Designing a nanobody against Legionella adenylyl-sulfate kinase

The target is adenylyl-sulfate kinase from Legionella, or possibly one domain of it. The site lies mainly along its C-terminal helix and tail, together with neighboring strands and loops. All structures and outcomes here are computed, and no effect on binding has been tested by experiment.

Target sequence: MALIWITGFSGAGKTTVAKILQEKMTAAGSHAVLLDGDELRKALGYTQQYSRDERKQIAFKYAHLASLIAKQGIDVIVATISMFEEVRTWNRQNNASYFEVYIKVSEQERRARDPKKLYASGQDLVSEQSLYEEPQNPDVTFDEERKLSPEDMATIIQQSIFEL

Starting nanobody: QVQLVESGGGLVQAGGSLRLSCAASGFTYVILRMHWYRQAPGKEREWVAAIRPFRGRTHYADSVKGRFTISRDNAKNTVYLQMNSLKPEDTAVYYCNVEAIDLSPETESYWGQGTQVTVSA

Predicted complex (target, then binder):
Amino acid sequence: MALIWITGFSGAGKTTVAKILQEKMTAAGSHAVLLDGDELRKALGYTQQYSRDERKQIAFKYAHLASLIAKQGIDVIVATISMFEEVRTWNRQNNASYFEVYIKVSEQERRARDPKKLYASGQDLVSEQSLYEEPQNPDVTFDEERKLSPEDMATIIQQSIFEL
Amino acid sequence: QVQLVESGGGLVQAGGSLRLSCAASGFTYVILRMHWYRQAPGKEREWVAAIRPFRGRTHYADSVKGRFTISRDNAKNTVYLQMNSLKPEDTAVYYCNVEAIDLSPETESYWGQGTQVTVSA
């Protein structure tokens, strides 16, 4: 079964794409579990400010959880800001079917979207970029220049992972 | 710019082997399937083999099954066709074809220029 790992900085649209993908997979007869980073933090009690190293260890816990579920024959969608090459490497090595998605949105567009008011509250995008390591070799990169809707992105991901 | 660059064609004696390569570049989103087709003089283009990059499933035309192997370099968008036990009837121009989502959310089809394979008796 597939592990679908959707990453991007705050405001990139990860959760929206992941929810639509889950709906499409369900409509196609698959059972897909969505592990959303914000929901996981709430469920597991990771509600504090964490250092870069602590964030990486939390990301490894998400990766191990996702792999455990996927090995039971359930498709798993992970939507996370936690971008670490070590974690992505672990995912590739420990999941038979791993599909890595990067939703790349410019700093300017992320500021304009700011759905959680992160950038308007004075938080610096440079600070967020220093915490995380953008994927260099994802299976697919969606950038804003193509002006794809979240529906389009989910369709592309679904087509890429289906055998039929 | 999307580019498909084929190589590895040539002249070979019957019973011999050749390995074709197709290097795909310039794709922005995702390659869904990679194919080899061939066209002998005076005939219609025929499908030979296919591979899906995700999970690596392969499919073959009956005429080449057991003699040809399609494969992909996991680190590159390069597809190979290993052709063993070649017969004169395998003589054709071999074309690389890629189905991808690149410039729009709809699947698009891209073709290489072809590479000549000639199998002498």
């Amino acid at each position: 079964m597939a592990l679908i790992w959707i990453t991007g900085f705050s405001g990139a649209g990860k959760t929206t794409v992941a929810k639509i993908l889950q709906e499409k997979m369900t409509a196609a007869g698959s059972h897909a579990v969505l592990l959303d980073g914000d929901e996981l933090r709430k469920a597991l009690g990771y509600t504090q400010q964490y250092s870069r190293d602590e964030r990486k260890q939390i990301a490894f816990k998400y990766a191990h959880l996702a792999s455990l579920i996927a090995k039971q024959g359930i498709d798993v969608i992970v939507a996370t800001i936690s971008m670490f090459e070590e974690v992505r490497t672990w995912n590739r090595q420990n999941n038979a079917s791993y599909f890595e998605v990067y939703i790349k949105v410019s700093e300017q567009e992320r500021r304009a979207r700011d759905p959680k008011k992160l950038y308007a509250s004075g938080q610096d995008l440079v600070s967020e970029q220093s915490l995380y390591e953008e994927p260099q070799n994802p299976d697919v990169t969606f950038d804003e220049e193509r002006k794809l809707s979240p529906e389009d992105m989910a369709t592309i991901i679904q087509q890429s992972i289906f055998e039929l | 710019q999307v580019q498909l660059v084929e190589s590895g064609g040539g002249l070979v004696q019957a019973g011999g082997s050749l390995r074709l390569s197709c290097a795909a570049s310039g794709f922005t989103y995702v390659i869904l399937r990679m194919h080899w087709y061939r066209q002998a003089p005076g005939k219609e283009r025929e499908w030979v083999a296919a591979i899906r990059p995700f999970r690596g499933r392969t499919h073959y035309a009956d005429s080449v099954k057991g003699r040809f192997t399609i494969s992909r370099d996991n680190a590159k968008n390069t597809v190979y066709l290993q052709m063993n036990s070649l017969k004169p009837e395998d003589t054709a121009v071999y074309y690389c074809n890629v189905e991808a989502i690149d410039l729009s959310p709809e699947t698009e089809s891209y073709w290489g220029q072809g590479t000549q394979v000639t199998v002498s008796a």

Residues are numbered sequentially along each chain, without an antibody scheme. The binder begins with CDR1 against the target's Phe142, Arg146 and Ser160, CDR2 against Ser97, Phe99 and Glu163, and CDR3 against Asp152 and Ile156. Every mutation is in the binder, and each mutant is compared with the parent sequence, the best design so far.

What does Y29W+I101L do? It ranks lower. In the parent, Tyr29 of CDR1 rests against the target's Thr141, Phe142, Arg146 and Leu148, and Ile101 of CDR3 against Ile156. The mutant has no reliable pose, so either the larger ring or the shifted branch could be responsible.

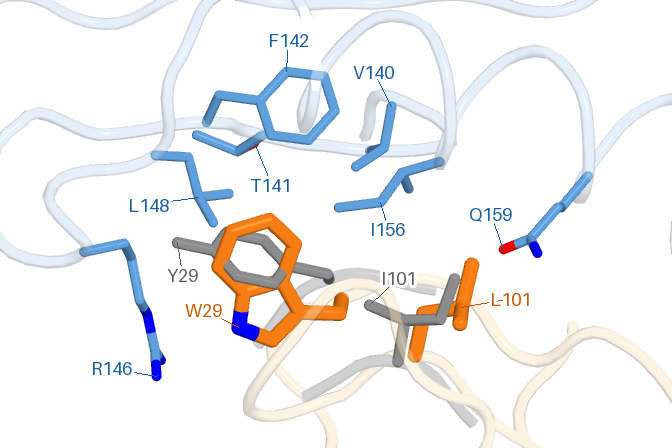
Y29W+I101L near target Phe142, Arg146 and Ile156, with old side chains gray, new ones orange and target residues blue. Dashes in these pictures mark polar contacts in a single prediction; the discussion ignores those that don't recur across predictions.

How does Y29Q+I101F fare? It is predicted to be damaging. Glutamine offers the target's Phe142 and Leu148 less nonpolar surface, while phenylalanine adds bulk by Ile156. With the binding mode uncertain, neither can be singled out.

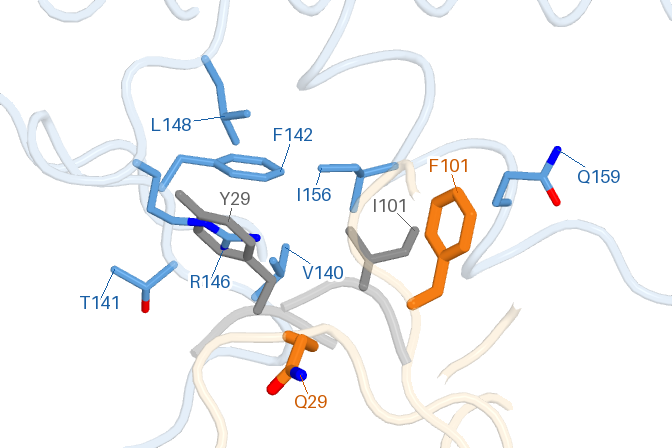
Y29Q+I101F near target Phe142, Leu148 and Ile156.

What about T28R+F54V? This mutant is expected to be a weaker binder and cannot be placed with confidence. The parent's Thr28 hydrogen-bonds to target Arg146, which an arginine might repel. Phe54 in CDR2 covers target Ser97, Phe99 and Ile161, a span valine may be too short to fill.

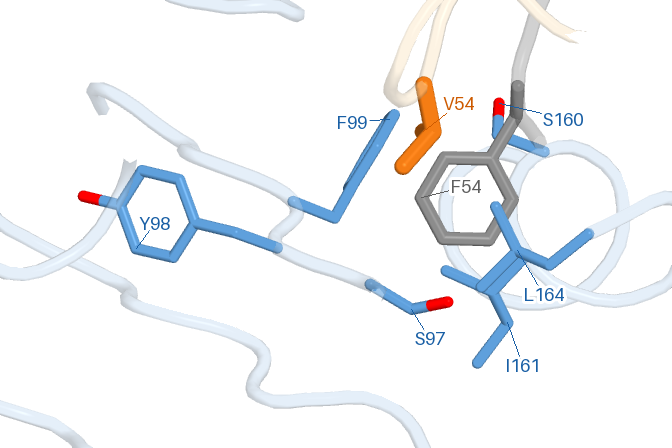
F54V near target Ser97, Phe99 and Ile161.

Where does Y29M+I101W land? It ranks below the parent, without a dependable pose. Methionine is hydrophobic but lacks tyrosine's flat face, and tryptophan may crowd target Ile156.

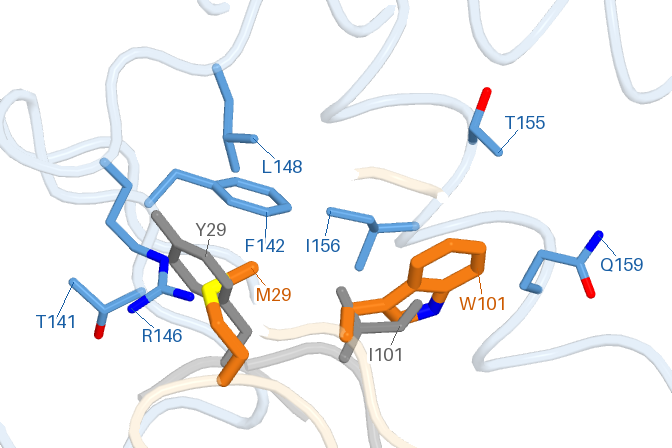
Y29M+I101W near target Phe142, Leu148 and Ile156.

What happens with Y29E alone? It is predicted to be damaging. Glutamate could in principle pair with target Arg146, yet no convincing complex emerges, suggesting that charge cannot replace the ring's packing on Phe142 and Leu148.

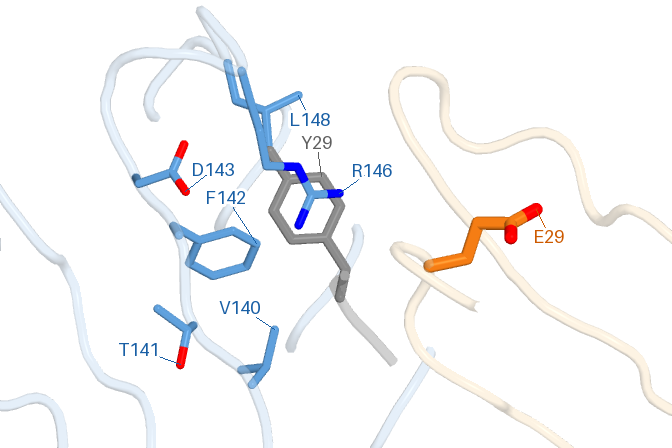
Y29E near target Phe142, Asp143 and Arg146.

And Y29P? The mutant ranks lower, and its placement is unresolved. Proline removes the same ring and also restricts the CDR1 backbone, either of which could matter.

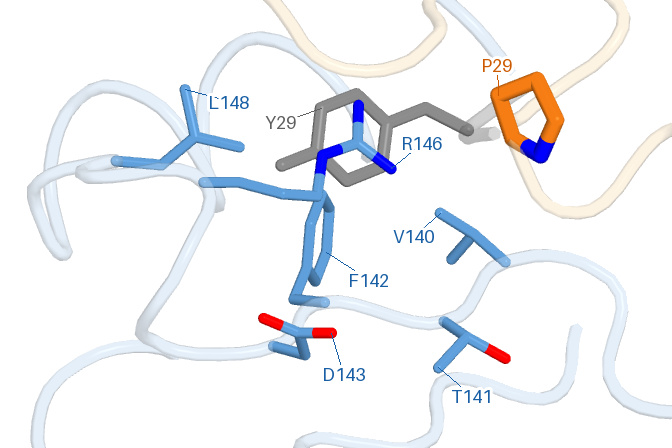
Y29P near target Phe142, Arg146 and Leu148.

What is the effect of L32K+P53V? It is predicted to be advantageous and becomes the parent sequence. Leu32 in CDR1 touches the target's Gln159 and Ser160, whereas Lys32 keeps only Gln159, a polar neighbor that may suit it. Position 53 in CDR2 has no lasting contact either way. The binder's Tyr29 and Pro105 now reach Ile156 and its Val30 reaches Ser160, although Thr28 loses its hydrogen bond to Arg146. The pair may let the loops settle more closely on the helix.

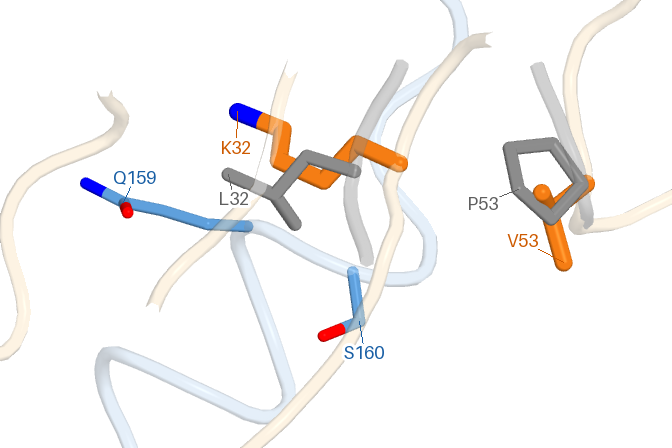
L32K+P53V near target Gln159 and Ser160.

How does L103G+T107I in CDR3 compare? It ranks higher and is carried forward. Position 103 makes no persistent contact before or after, and both threonine and isoleucine at 107 only graze target Gln159. The binder's Lys32 gains a hydrogen bond to the Gln159 backbone, while its Arg55 loses a salt bridge to Glu163. Glycine might free the loop, but the contacts do not clearly explain the gain.

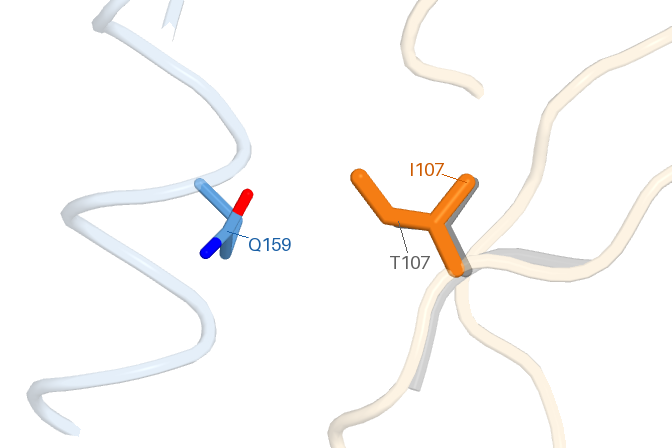
T107I beside target Gln159.

What follows from F54H+R55E? It is predicted to be severely damaging, leaving no trustworthy pose. In this parent, Phe54 sits among the target's Ala2, Ser97, Tyr98, Phe99 and Ile161, and Arg55 hydrogen-bonds to Ser97. Histidine brings polarity to a largely hydrophobic patch, and glutamate may be repelled by Glu163.

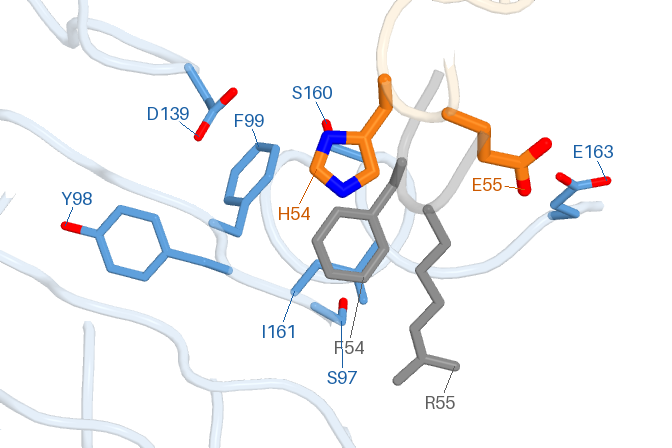
F54H+R55E near target Ser97, Phe99 and Glu163.

How about V30I+P105L? It ranks far lower. Val30 packs against target Val140, but Ile30 meets Phe99 and Ser160 instead. Leu105 keeps proline's contacts with Asp152 and Ile156. The binder's Ile101 gains Gln159, while its Arg52 loses a hydrogen bond to the Ser160 backbone. Added bulk may displace the loops, though such modest changes do not fully account for the drop.

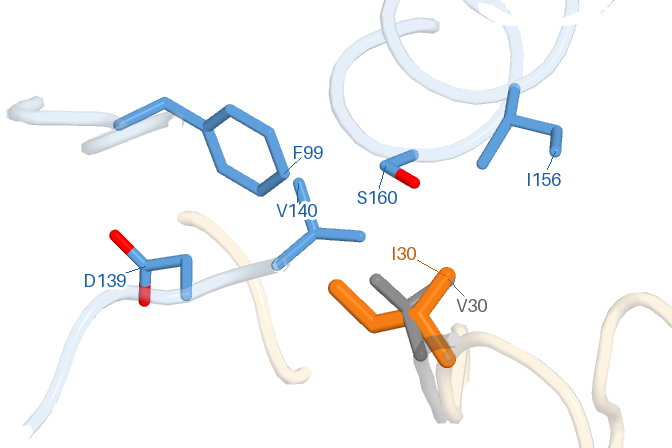
V30I near target Phe99, Val140 and Ser160.

What does F54Y+R55N bring? The mutant is expected to be a much weaker binder, and its orientation is uncertain. Tyrosine adds a hydroxyl that may lack a partner by target Phe99 and Ile161, and asparagine may be too short for arginine's bond to Ser97.

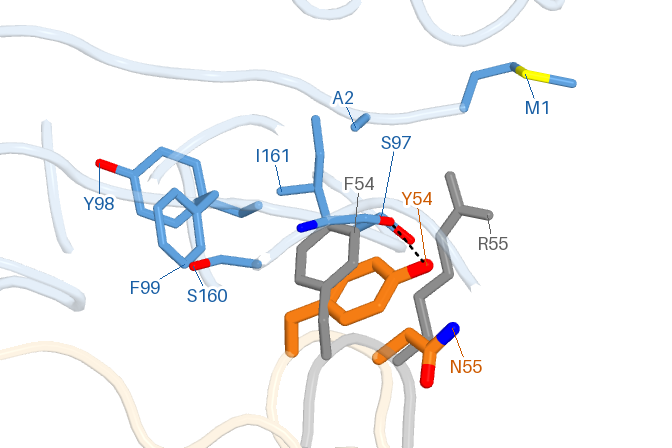
F54Y+R55N near target Ser97, Phe99 and Ile161.

Where does Y29N stand? It ranks far below the parent, with no reliable pose. Tyr29 by now touches the target's Val140, Phe142, Arg146, Leu148 and Ile156, and a small amide probably cannot cover this mostly nonpolar surface.

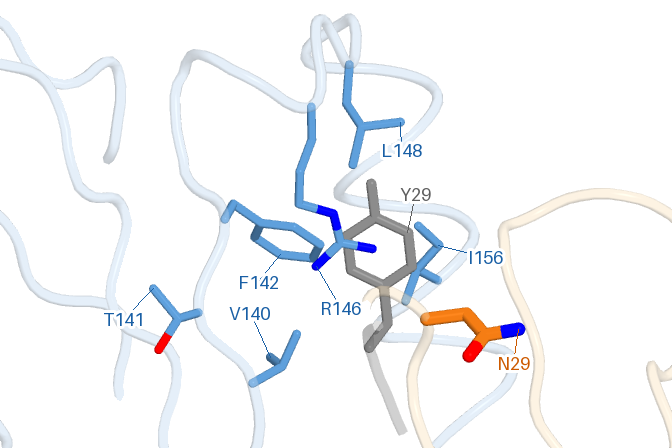
Y29N near target Val140, Phe142 and Ile156.

What comes of Y29E+V30S? It is predicted to be highly damaging and gives no credible complex. Both binder residues pack against target Val140 in the parent, so making them polar probably strips CDR1 of its hydrophobic hold.

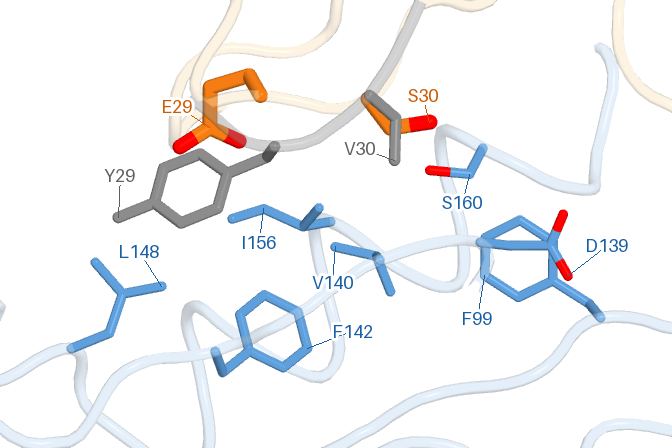
Y29E+V30S laid onto the parent's pose, near target Val140, Phe142 and Ile156.

How does R33P perform? It ranks far lower and cannot be positioned reliably. Arg33, at the end of CDR1, only brushes target Glu163, so lost contact explains little. Proline may distort the backbone, or the positive charge may matter at a distance.

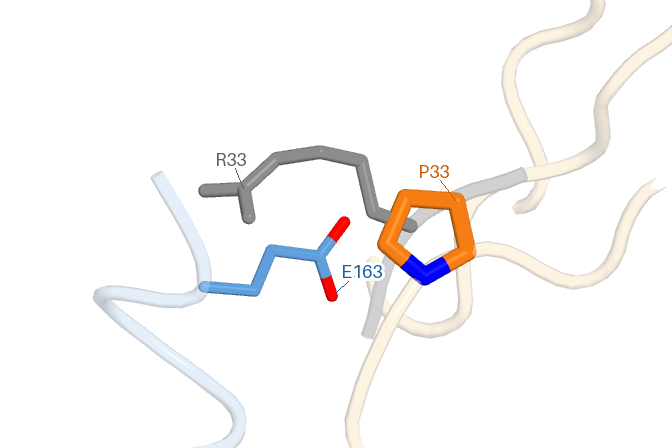
R33P beside target Glu163.

What does D102V in CDR3 change? It is predicted to be advantageous and becomes the new parent. Neither aspartate nor valine holds a contact with the target. Elsewhere, the binder's Arg52 gains a hydrogen bond to the Glu163 backbone, Arg55 recovers its salt bridge with Glu163, and Ile101 reaches Gln159. Lys32 loses its bond to Gln159, and Pro105 leaves Asp152 and Ile156. The benefit seems indirect, perhaps from reshaping the loop or removing negative charge near an acidic site.

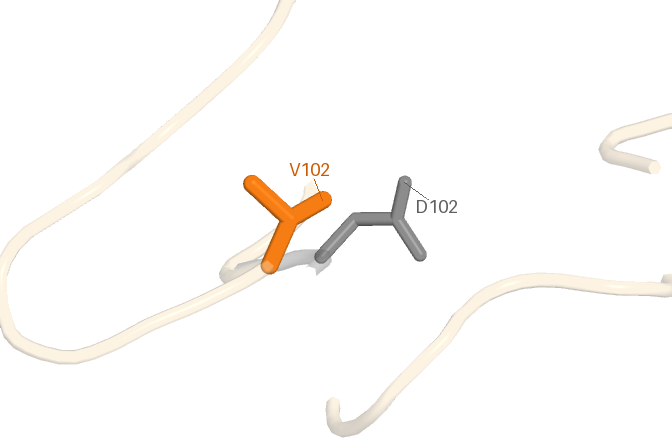
D102V, with no target residue close enough to be drawn.

What is the result of F54Y+S104N? It is expected to be a far weaker binder, with no settled pose. The hydroxyl again may not suit the patch around target Phe99 and Ile161. However, Ser104 in CDR3 hydrogen-bonds to Asp152 and touches Thr155, and the longer asparagine could upset that fit too.

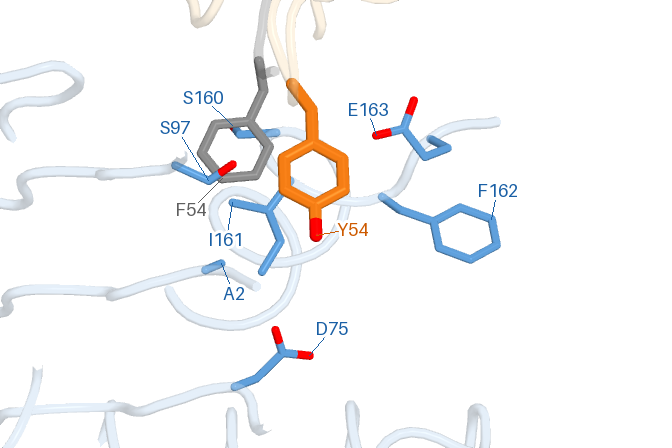
F54Y laid onto the parent's pose, near target Ala2, Ser97 and Ile161.

And G103P+P105K? It ranks lower. Gly103 grazes the target's Ile156 and Gln159, whereas Pro103 grazes Leu148. Lys105 lies against Thr155 without the backbone hydrogen bond that Pro105 makes to Gln159. The binder's Ser104 also loses its bond to Asp152 and its packing there and on Thr155, suggesting that CDR3 has changed shape.

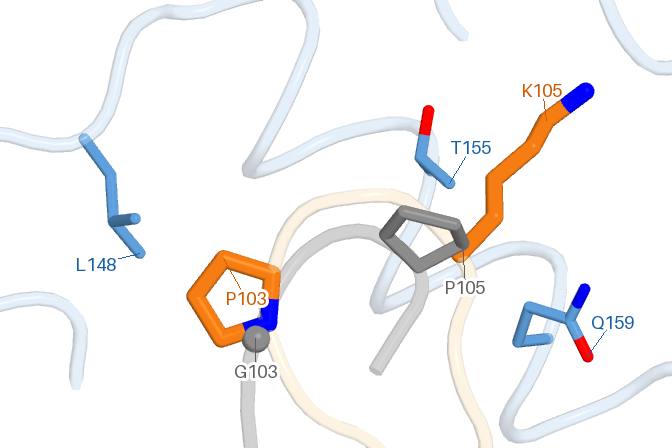
G103P+P105K near target Leu148, Thr155 and Gln159.

What does V30P do? It is predicted to be very damaging, and the binding mode becomes unclear. Val30 lies against target Val140 and Ser160, and proline may both lose that fit and bend the backbone beside the binder's Tyr29.

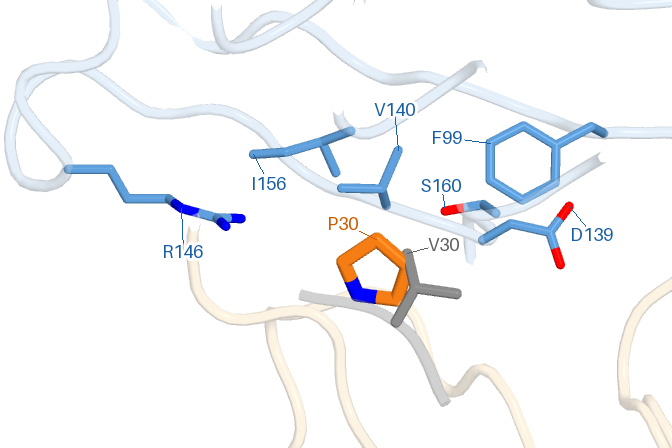
V30P near target Val140, Ile156 and Ser160.

The best design overall carries L32K+P53V+D102V+L103G+T107I. It ranks far above the start, and its predicted interface is moderately confident.

Final nanobody: QVQLVESGGGLVQAGGSLRLSCAASGFTYVIKRMHWYRQAPGKEREWVAAIRVFRGRTHYADSVKGRFTISRDNAKNTVYLQMNSLKPEDTAVYYCNVEAIVGSPEIESYWGQGTQVTVSA

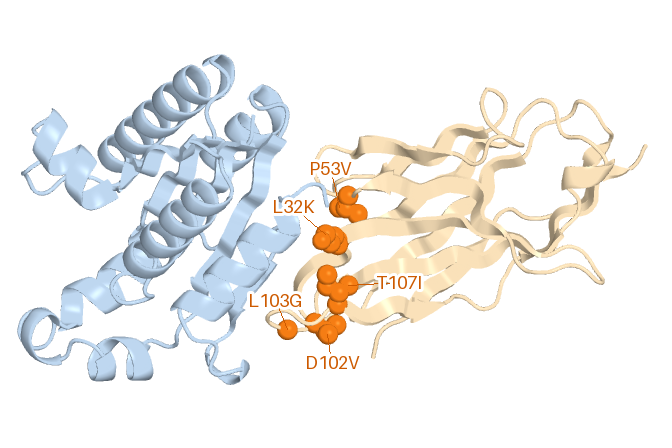
The whole final complex, with the target pale blue, the binder pale orange and side chains that differ from the start as orange spheres.

So what does this target want? The predictions favor tyrosine at binder position 29, covering the target's Val140, Phe142, Arg146, Leu148 and Ile156, with a compact valine beside it at 30. They favor phenylalanine at 54 against Ala2, Ser97, Phe99 and Ile161, although that position is never changed alone.

Around these hydrophobic contacts, the modeled binder holds the target's tail with basic residues. Arg52 hydrogen-bonds to the backbone of Gln159, Ser160, Phe162 and Glu163, Lys32 to that of Leu164, and Arg33 to that of Glu163, while Arg55 bonds to Ser97 and forms a salt bridge with Glu163. In CDR3, the favored arrangement has Ile101 on target Ile156, a small hydroxyl at 104 for Asp152, and Pro105 by Gln159.

The predictions argue against polar replacements at 29, proline at 29, 30 or 33, and, less directly, changes to Phe54, Arg55 or Pro105. They favor keeping the central contacts and varying peripheral loop positions, as with valine in place of aspartate at 102.